# Reading a minibinder's interface with a bacterial antitoxin

A phenylalanine on a loop of the target, a bacterial addiction module antitoxin, offers its ring to several binder side chains at once. Nearby target helices present tyrosines, leucines and acidic residues. The binder, 79 residues long, meets this surface with its first two helices and the loop between them.

Target sequence: MVTSKTKPKLLPFDAARYLTDDAAIAEYMTAVLETEDTDLLLLALSDVARAKGMAQVAKDAGLGRESLYKALAPGAKPRLDTILKVARALGVRFTAHPI

Starting binder: MEHLLKKFEILLDDVENGIVAVDTAKARKHVRGMIGVEKRHAKTLKKEIKEDGIDAELKKARIKRAKRNIKRLEAILAN

This is the structural model for those sequences.
């Protein structure tokens, strides 16, 4: 059955499609951290990792690809050192500021 | 922040124009996250106006925009 007679399928929601430059990525990560929602942080890291390429991010973080997927899965509780390795692989540096 | 919020508005337009679907639990969590981002930004702007009033009219306009975008995001979740 050919697709020419069907309505165009909707694009799936994918925040990675809209995080196309380093400035948007940096603002996104900052804003997510400010929500203090750790599940949202994992989702944001996953979004940015997909935007940059999961295989390359895993390589740069020193993780297996499967380990990266598991670390960033919904409900995961990765170690802090894992999060820092992933952030560094994404080109994201955390800084501390007084509140 | 204004750069990110422009990206959010493009996504909102795409959803409202029927180009992008918000139909998975993951997608709905992203939308709730975007609401959180807008709410915290509005809160920060309100605090800044109280503290010194610098650029108060610009910040009030940005708070209004944030409130509009929150309503758009909430409407997406209601569907």
């Amino acid at each position: 059955m050919v697709t020419s007679k069907t309505k165009p399928k909707l694009l799936p929601f994918d925040a990675a499609r809209y995080l196309t430059d380093d400035a948007a990525i940096a603002e996104y990560m900052t804003a997510v951290l400010e929500t203090e929602d750790t599940d949202l942080l994992l989702l944001a890291l996953s979004d940015v990792a997909r935007a940059k390429g999961m295989a390359q991010v895993a390589k740069d973080a020193g993780l297996g690809r499967e380990s990266l997927y598991k670390a960033l899965a919904p409900g995961a509780k990765p170690r802090l050192d894992t999060i820092l390795k992933v952030a560094r692989a994404l080109g994201v540096r955390f800084t501390a500021h007084p509140i | 922040m204004e750069h990110l919020l422009k990206k959010f508005e493009i996504l909102l337009d795409d959803v409202e124009n029927g180009i992008v679907a918000v139909d998975t639990a993951k997608a709905r969590k992203h939308v709730r996250g975007m609401i959180g981002v807008e709410k915290r930004h509005a809160k920060t702007l309100k605090k800044e106006i109280k503290e010194d009033g610098i650029d108060a009219e610009l910040k009030k306009a940005r708070i209004k925009r944030a409130k509009r975008n929150i309503k758009r995001l909430e409407a997406i979740l209601a569907n």

Every structure and outcome here is a computed prediction, untested by experiment. Each mutant is made from the best design so far, called the reference, and compared with it. Residues belong to the binder unless identified as the target's.

## 1. A27Y

A27, in helix 2, rests against that loop phenylalanine, target F13. Is A27Y a gain, a loss or a wash?

A wash, as predicted, so it is not kept. The tyrosine still touches target F13 and adds a hydrogen bond to its backbone, while K26 loses contact with target L43. These changes may offset each other.

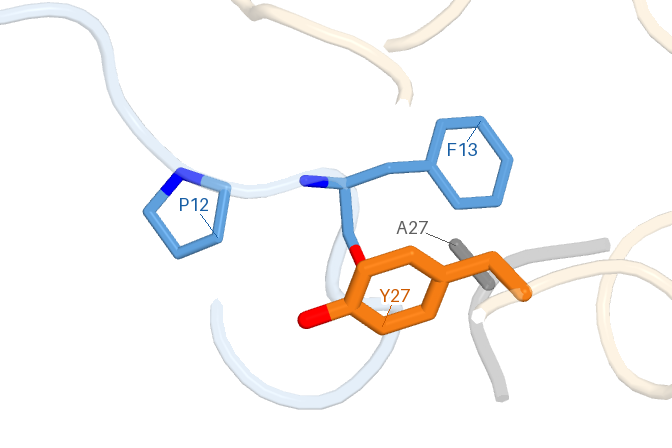
A27Y beside target P12 and F13, with the old side chain in gray, the new one in orange and target residues in blue. These views use one predicted model apiece and draw its polar contacts as dashes; the text goes by what most predictions agree on, which may be fewer bonds.

## 2. D14S

D14, in helix 1, hydrogen-bonds to target Y18. Would D14S be worth keeping?

Not especially; predicted binding barely changes. Serine only grazes target Y18, and H3 loses its hydrogen bond to target D21. Neither bond appears essential.

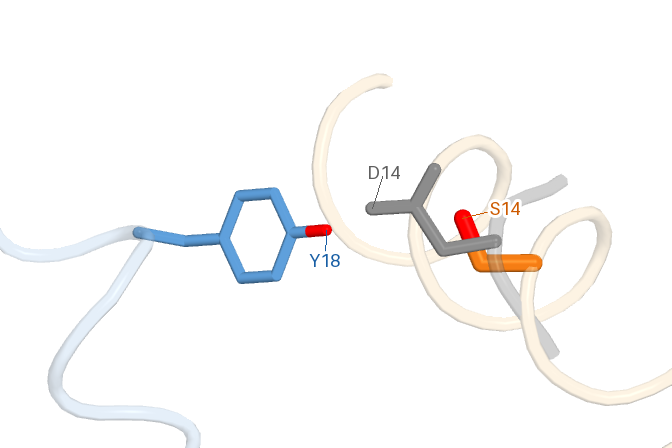
D14S with target Y18.

## 3. K29R and H30M

In helix 2, K29 forms a salt bridge with target D37 and touches target L40. H30 lies against target F13, L43 and D47, hydrogen-bonding to the last. What is the impact of K29R with H30M?

Negligible, the prediction says, and the reference stands. R29 forms salt bridges with target D37 and D39, while M30 contacts target F13, Y28, L40 and L43. Nonpolar packing may make up for the lost hydrogen bond, though the mutations' effects cannot be separated.

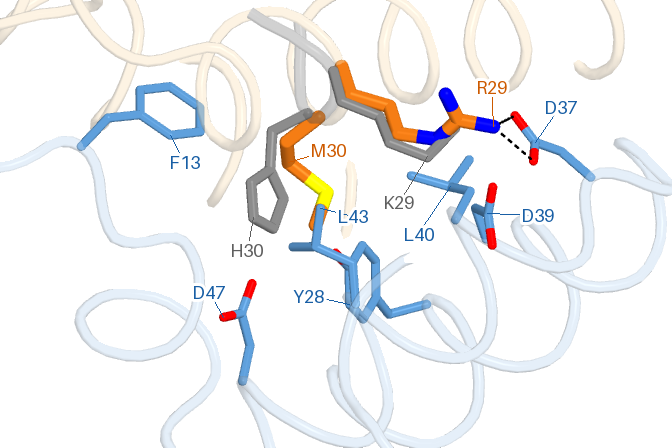
H30M and K29R with target F13, Y28, D37, D39, L40, L43 and D47.

## 4. M1I

M1, just ahead of helix 1, hydrogen-bonds through its backbone to target E27. Does the M1I mutant bind more tightly or more loosely than the reference?

Neither; it is expected to bind about as well and is set aside. Isoleucine keeps the same bond, probably because a backbone interaction asks little of the side chain.

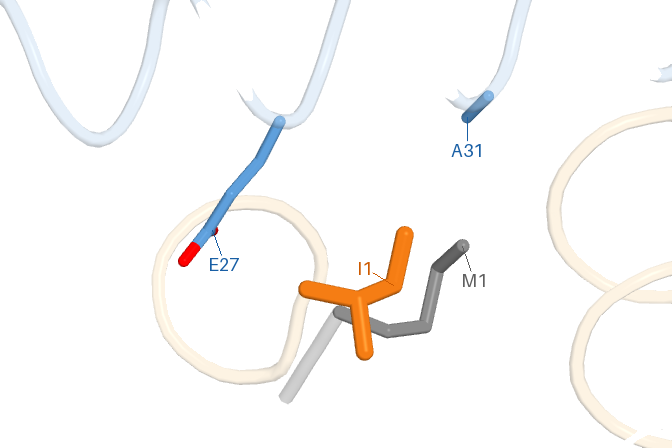
M1I with target E27 and A31.

## 5. K29D

K29D reverses the charge of the helix 2 lysine that pairs with target D37 and touches target L40. What is the verdict?

Neutral in the computed comparison, so lysine stays. Aspartate gives up both contacts and merely brushes target L43. The salt bridge seems to contribute little, as is common where water competes for charged groups.

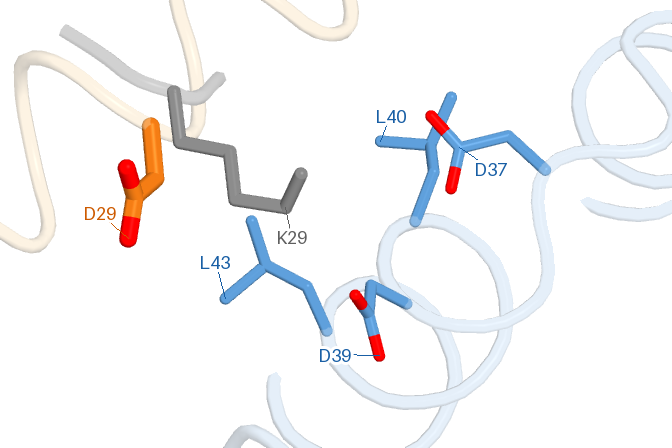
K29D with target D37, D39, L40 and L43.

## 6. D14L

D14L puts a nonpolar side chain where helix 1 hydrogen-bonds to target Y18. Gain, loss or wash?

A predicted loss, and D14 stays. The mutant cannot be placed reliably on the target, so contacts offer no explanation. Since serine is tolerated, leucine's bulk or greasiness is a likelier cause than the missing bond.

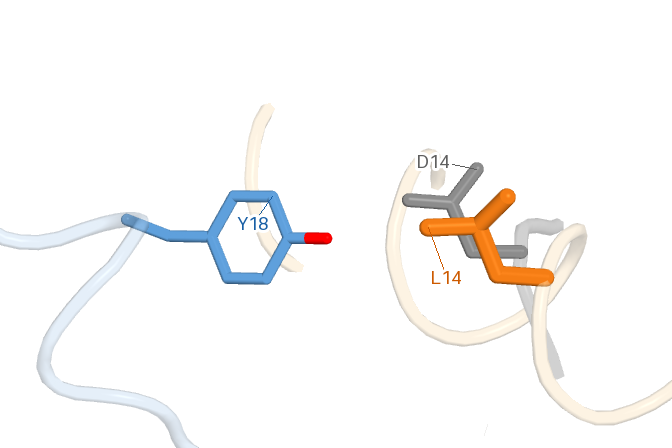
D14L with target Y18.

## 7. L11F and K26V

L11, in helix 1, sits against target F13 and Y18. K26, in helix 2, touches target L43 and lies near the positive target R50. Would L11F with K26V be worth keeping?

Yes, predicted binding improves greatly, and this mutant becomes the reference. F11 and V26 keep the same packing partners, although H3 loses its hydrogen bond to target D21. Phenylalanine may fit the target's aromatic rings better, and valine may relieve charge repulsion. Neither mutation is tested alone, so the credit belongs to the pair.

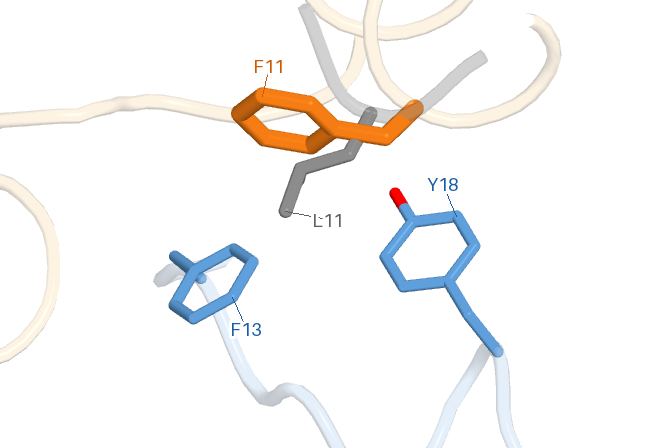
L11F with target F13 and Y18.

## 8. F11R

F11 now lies against target F13 and Y18. How would you describe the impact of F11R?

Strongly negative, by prediction, so F11 remains. No dependable model of the complex emerges. Arginine presumably suits this aromatic patch poorly, because burying a charge without a partner is costly.

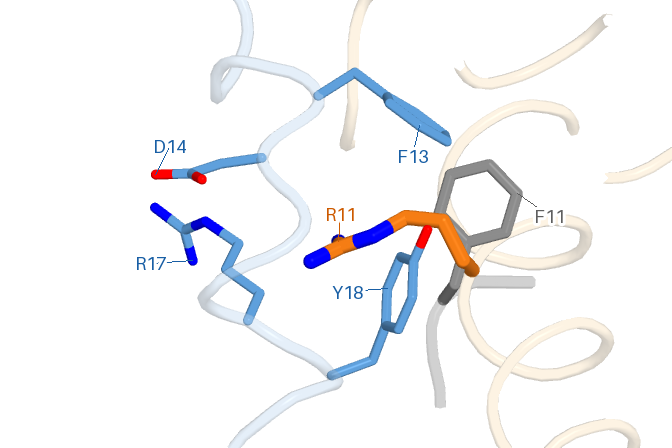
F11R with target F13, D14, R17 and Y18.

## 9. L4R

L4, in helix 1, nestles against target E27 and Y28, and its backbone hydrogen-bonds to that glutamate. Does L4R make binding tighter or looser?

Far looser, according to the prediction, and the mutation is dropped. The binder's placement becomes too uncertain to read contacts from. Despite the nearby acid, the position seems to need nonpolar packing more than a positive charge.

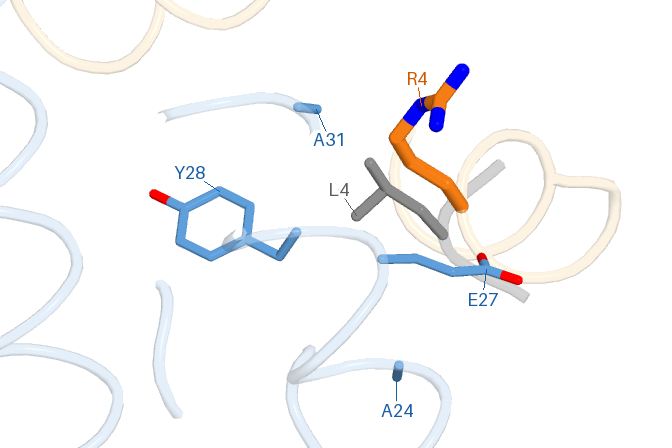
L4R with target A24, E27, Y28 and A31.

## 10. H3K and H30M

In this reference, H3 of helix 1 touches target A23 and A24 and hydrogen-bonds to target E27. H30 contacts target F13 and L43 and hydrogen-bonds to target Y28 and D47. What is the verdict on H3K with H30M?

Highly detrimental to predicted binding, so both histidines stay. There is no trustworthy arrangement to inspect. The earlier tolerance of H30M casts suspicion on H3K, but that mutant had a different companion mutation and reference, so the blame is uncertain.

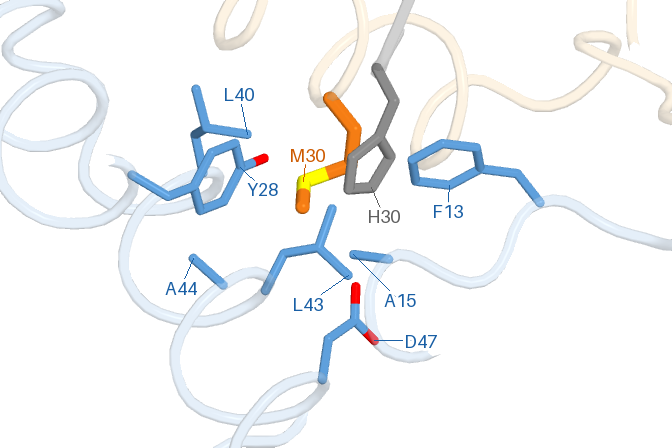
H30M with target F13, A15, Y28, L40, L43, A44 and D47.

## 11. E2K

E2, at the start of helix 1, makes only glancing contact with target E27. Is E2K a gain, a loss or a wash?

A predicted gain, and K2 joins the reference. Lysine also just skims target E27, and H30 loses its hydrogen bond to target Y28, so the contacts do not explain the result. Replacing a negative charge with a positive one near an acidic surface may help at longer range.

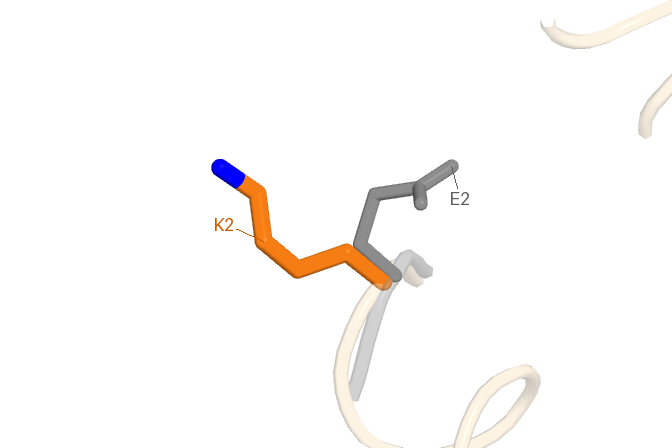
E2K, with no target residue near enough to be drawn.

## 12. R40N and K50A

In helix 2, R40 forms a salt bridge with target E34, while K50 has no lasting target contact. Would R40N with K50A be worth adopting?

Not especially; modelled binding hardly moves. N40 hydrogen-bonds to the backbone of target E34, A50 finds no partner, and V26 loses touch with target L43. This salt bridge, too, looks replaceable.

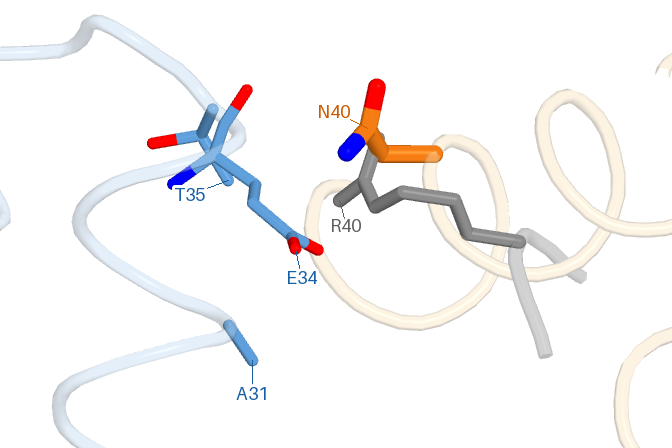
R40N with target A31, E34 and T35.

## 13. L4S and K7L

L4 lies against target E27 and Y28. One turn along helix 1, K7 touches target Y18 and A24, hydrogen-bonds to target T20 and pairs with target D21. What impact do L4S and K7L have together?

A strongly negative one is predicted, and neither is kept. S4 scarcely reaches target E27, and L7 trades the lysine's partners for target Y28. M1 loses its bond to target E27, and H3 leaves target A23 and A24. Although K29 gains contact with target L43 and V37 with target T35, the loosened start of helix 1 probably matters more. Either mutation, or both, could be responsible.

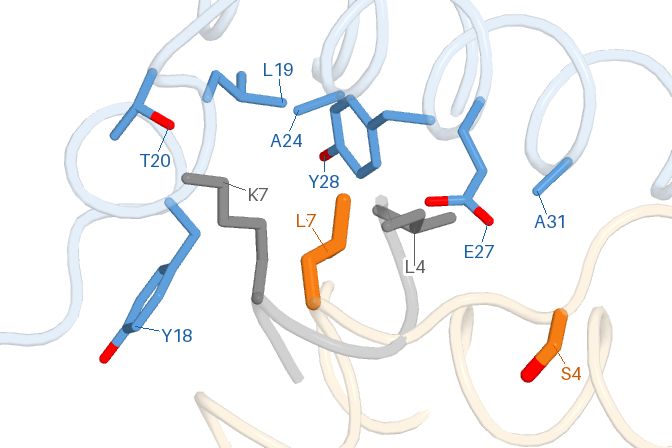
K7L and L4S with target Y18, L19, T20, A24, E27, Y28 and A31.

## 14. G33F

G33, in helix 2, has no consistent contact with the target. Does the G33F mutant bind more tightly or more loosely than the reference?

Far more tightly, as modelled, and it becomes the reference. The ring settles among target Y28, A31, V32, T35 and L40, apparently filling a largely nonpolar hollow that glycine leaves empty. Replacing glycine may also steady the helix. Elsewhere, K29 regains target D37 and L40, M1 leans against target E27, and V37 loses target A31.

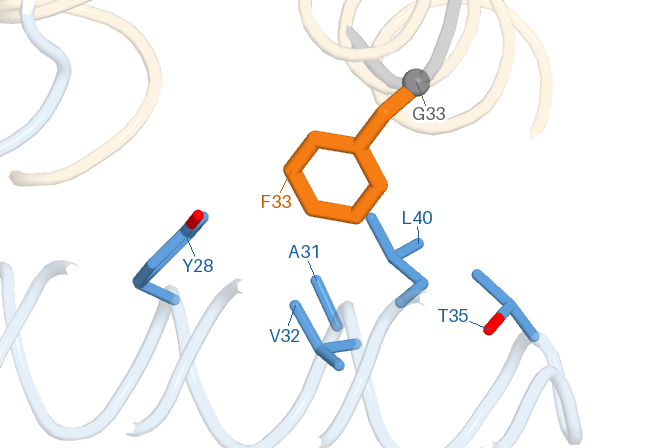
G33F with target Y28, A31, V32, T35 and L40.

## 15. K2R

K2 sits at the edge of the interface, lightly touching target E27. Verdict on K2R?

Neutral, by prediction, so lysine stays. Arginine makes the same faint contact, which fits the idea that charge matters more than shape here.

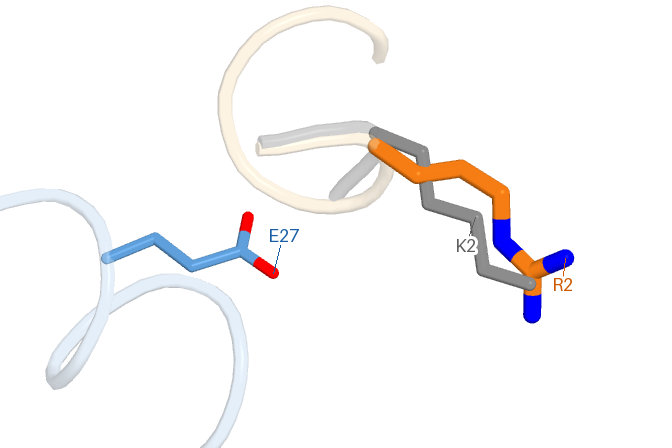
K2R with target E27.

## 16. H30G and R40N

H30 now touches target F13, A15 and L43 and hydrogen-bonds to target Y28 and D47. R40 pairs with target E34. Is H30G with R40N a gain, a loss or a wash?

A computed loss, and the reference holds. G30 only grazes target F13, and N40 has no stable partner. V20 loses its packing against target F13, A21 its backbone bond to that residue, and V26 its contact with target L43. Because R40N is tolerated alongside K50A, the gap left at position 30 is the likelier cause.

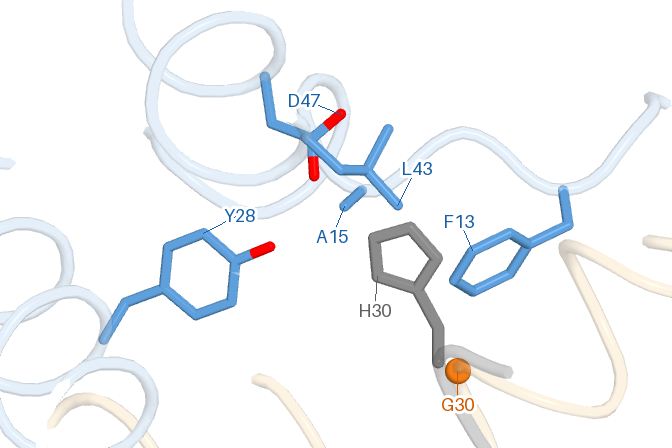
H30G with target F13, A15, Y28, L43 and D47.

## 17. A21K and H30D

A21, in the connecting loop, touches target L10 and bonds backbone to backbone with target L11 and F13. H30 sits among target F13, A15, Y28, L43 and D47. Would A21K with H30D be worth keeping?

No, predicted binding declines. K21 preserves alanine's contacts and adds target P12, whereas D30 keeps only target F13 and brings a negative charge near target D47. V26 and K29 lose their packing against target L43 and L40, respectively. Repulsion and poorer filling at position 30 are plausible causes, though H30D is not tested alone.

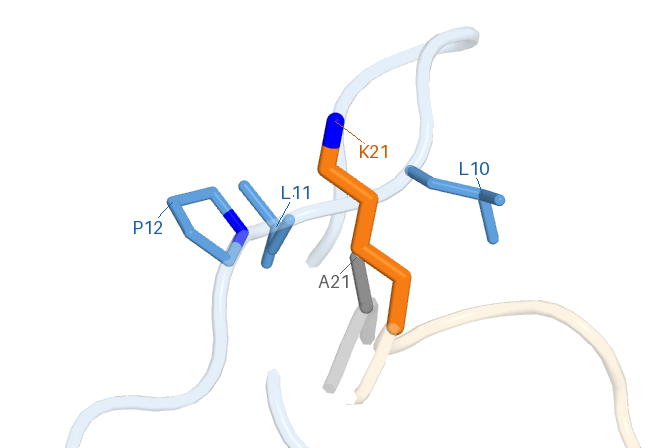
A21K with target L10, L11 and P12.

## What does this target want from a binder?

The best design is mutant 14, which carries E2K, L11F, K26V and G33F. Its interface is modelled with confidence, and its predicted binding is far better than the starting binder's.

Final sequence: MKHLLKKFEIFLDDVENGIVAVDTAVARKHVRFMIGVEKRHAKTLKKEIKEDGIDAELKKARIKRAKRNIKRLEAILAN

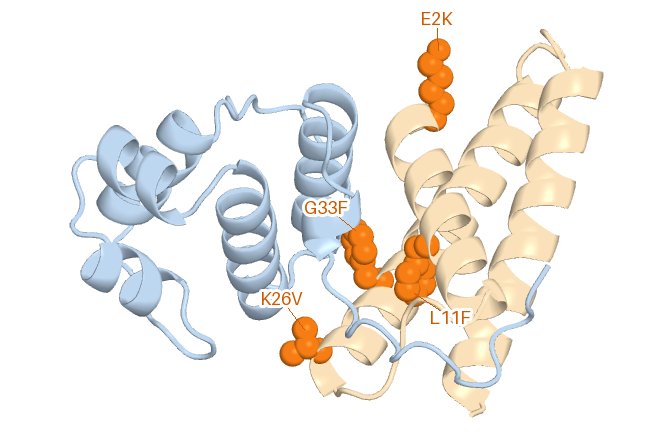
The final complex, with the target in pale blue, the binder in pale orange and side chains that differ from the start as orange spheres.

The predictions favor a nonpolar core: F33 in the hollow beside target Y28, F11 against target F13 and Y18, and L4 against target E27 and Y28. A small, uncharged V26 suits the surface near target L43 and R50, though its benefit is seen only together with F11. Position 30 seems to need a side chain large enough to span target F13 and L43, with histidine also offering hydrogen bonds.

Around this core, the predictions favor keeping H3 and K7, a small polar residue at position 14 and a positive charge at position 2. The backbones of I19 and A21 pair with the target's loop, while the salt bridges from positions 29 and 40 appear dispensable.

The changes to avoid are arginine at position 4 or 11 and leucine at position 14. On the less direct evidence of paired mutations, the predictions also disfavor glycine or aspartate at position 30, H3K with H30M, and L4S with K7L.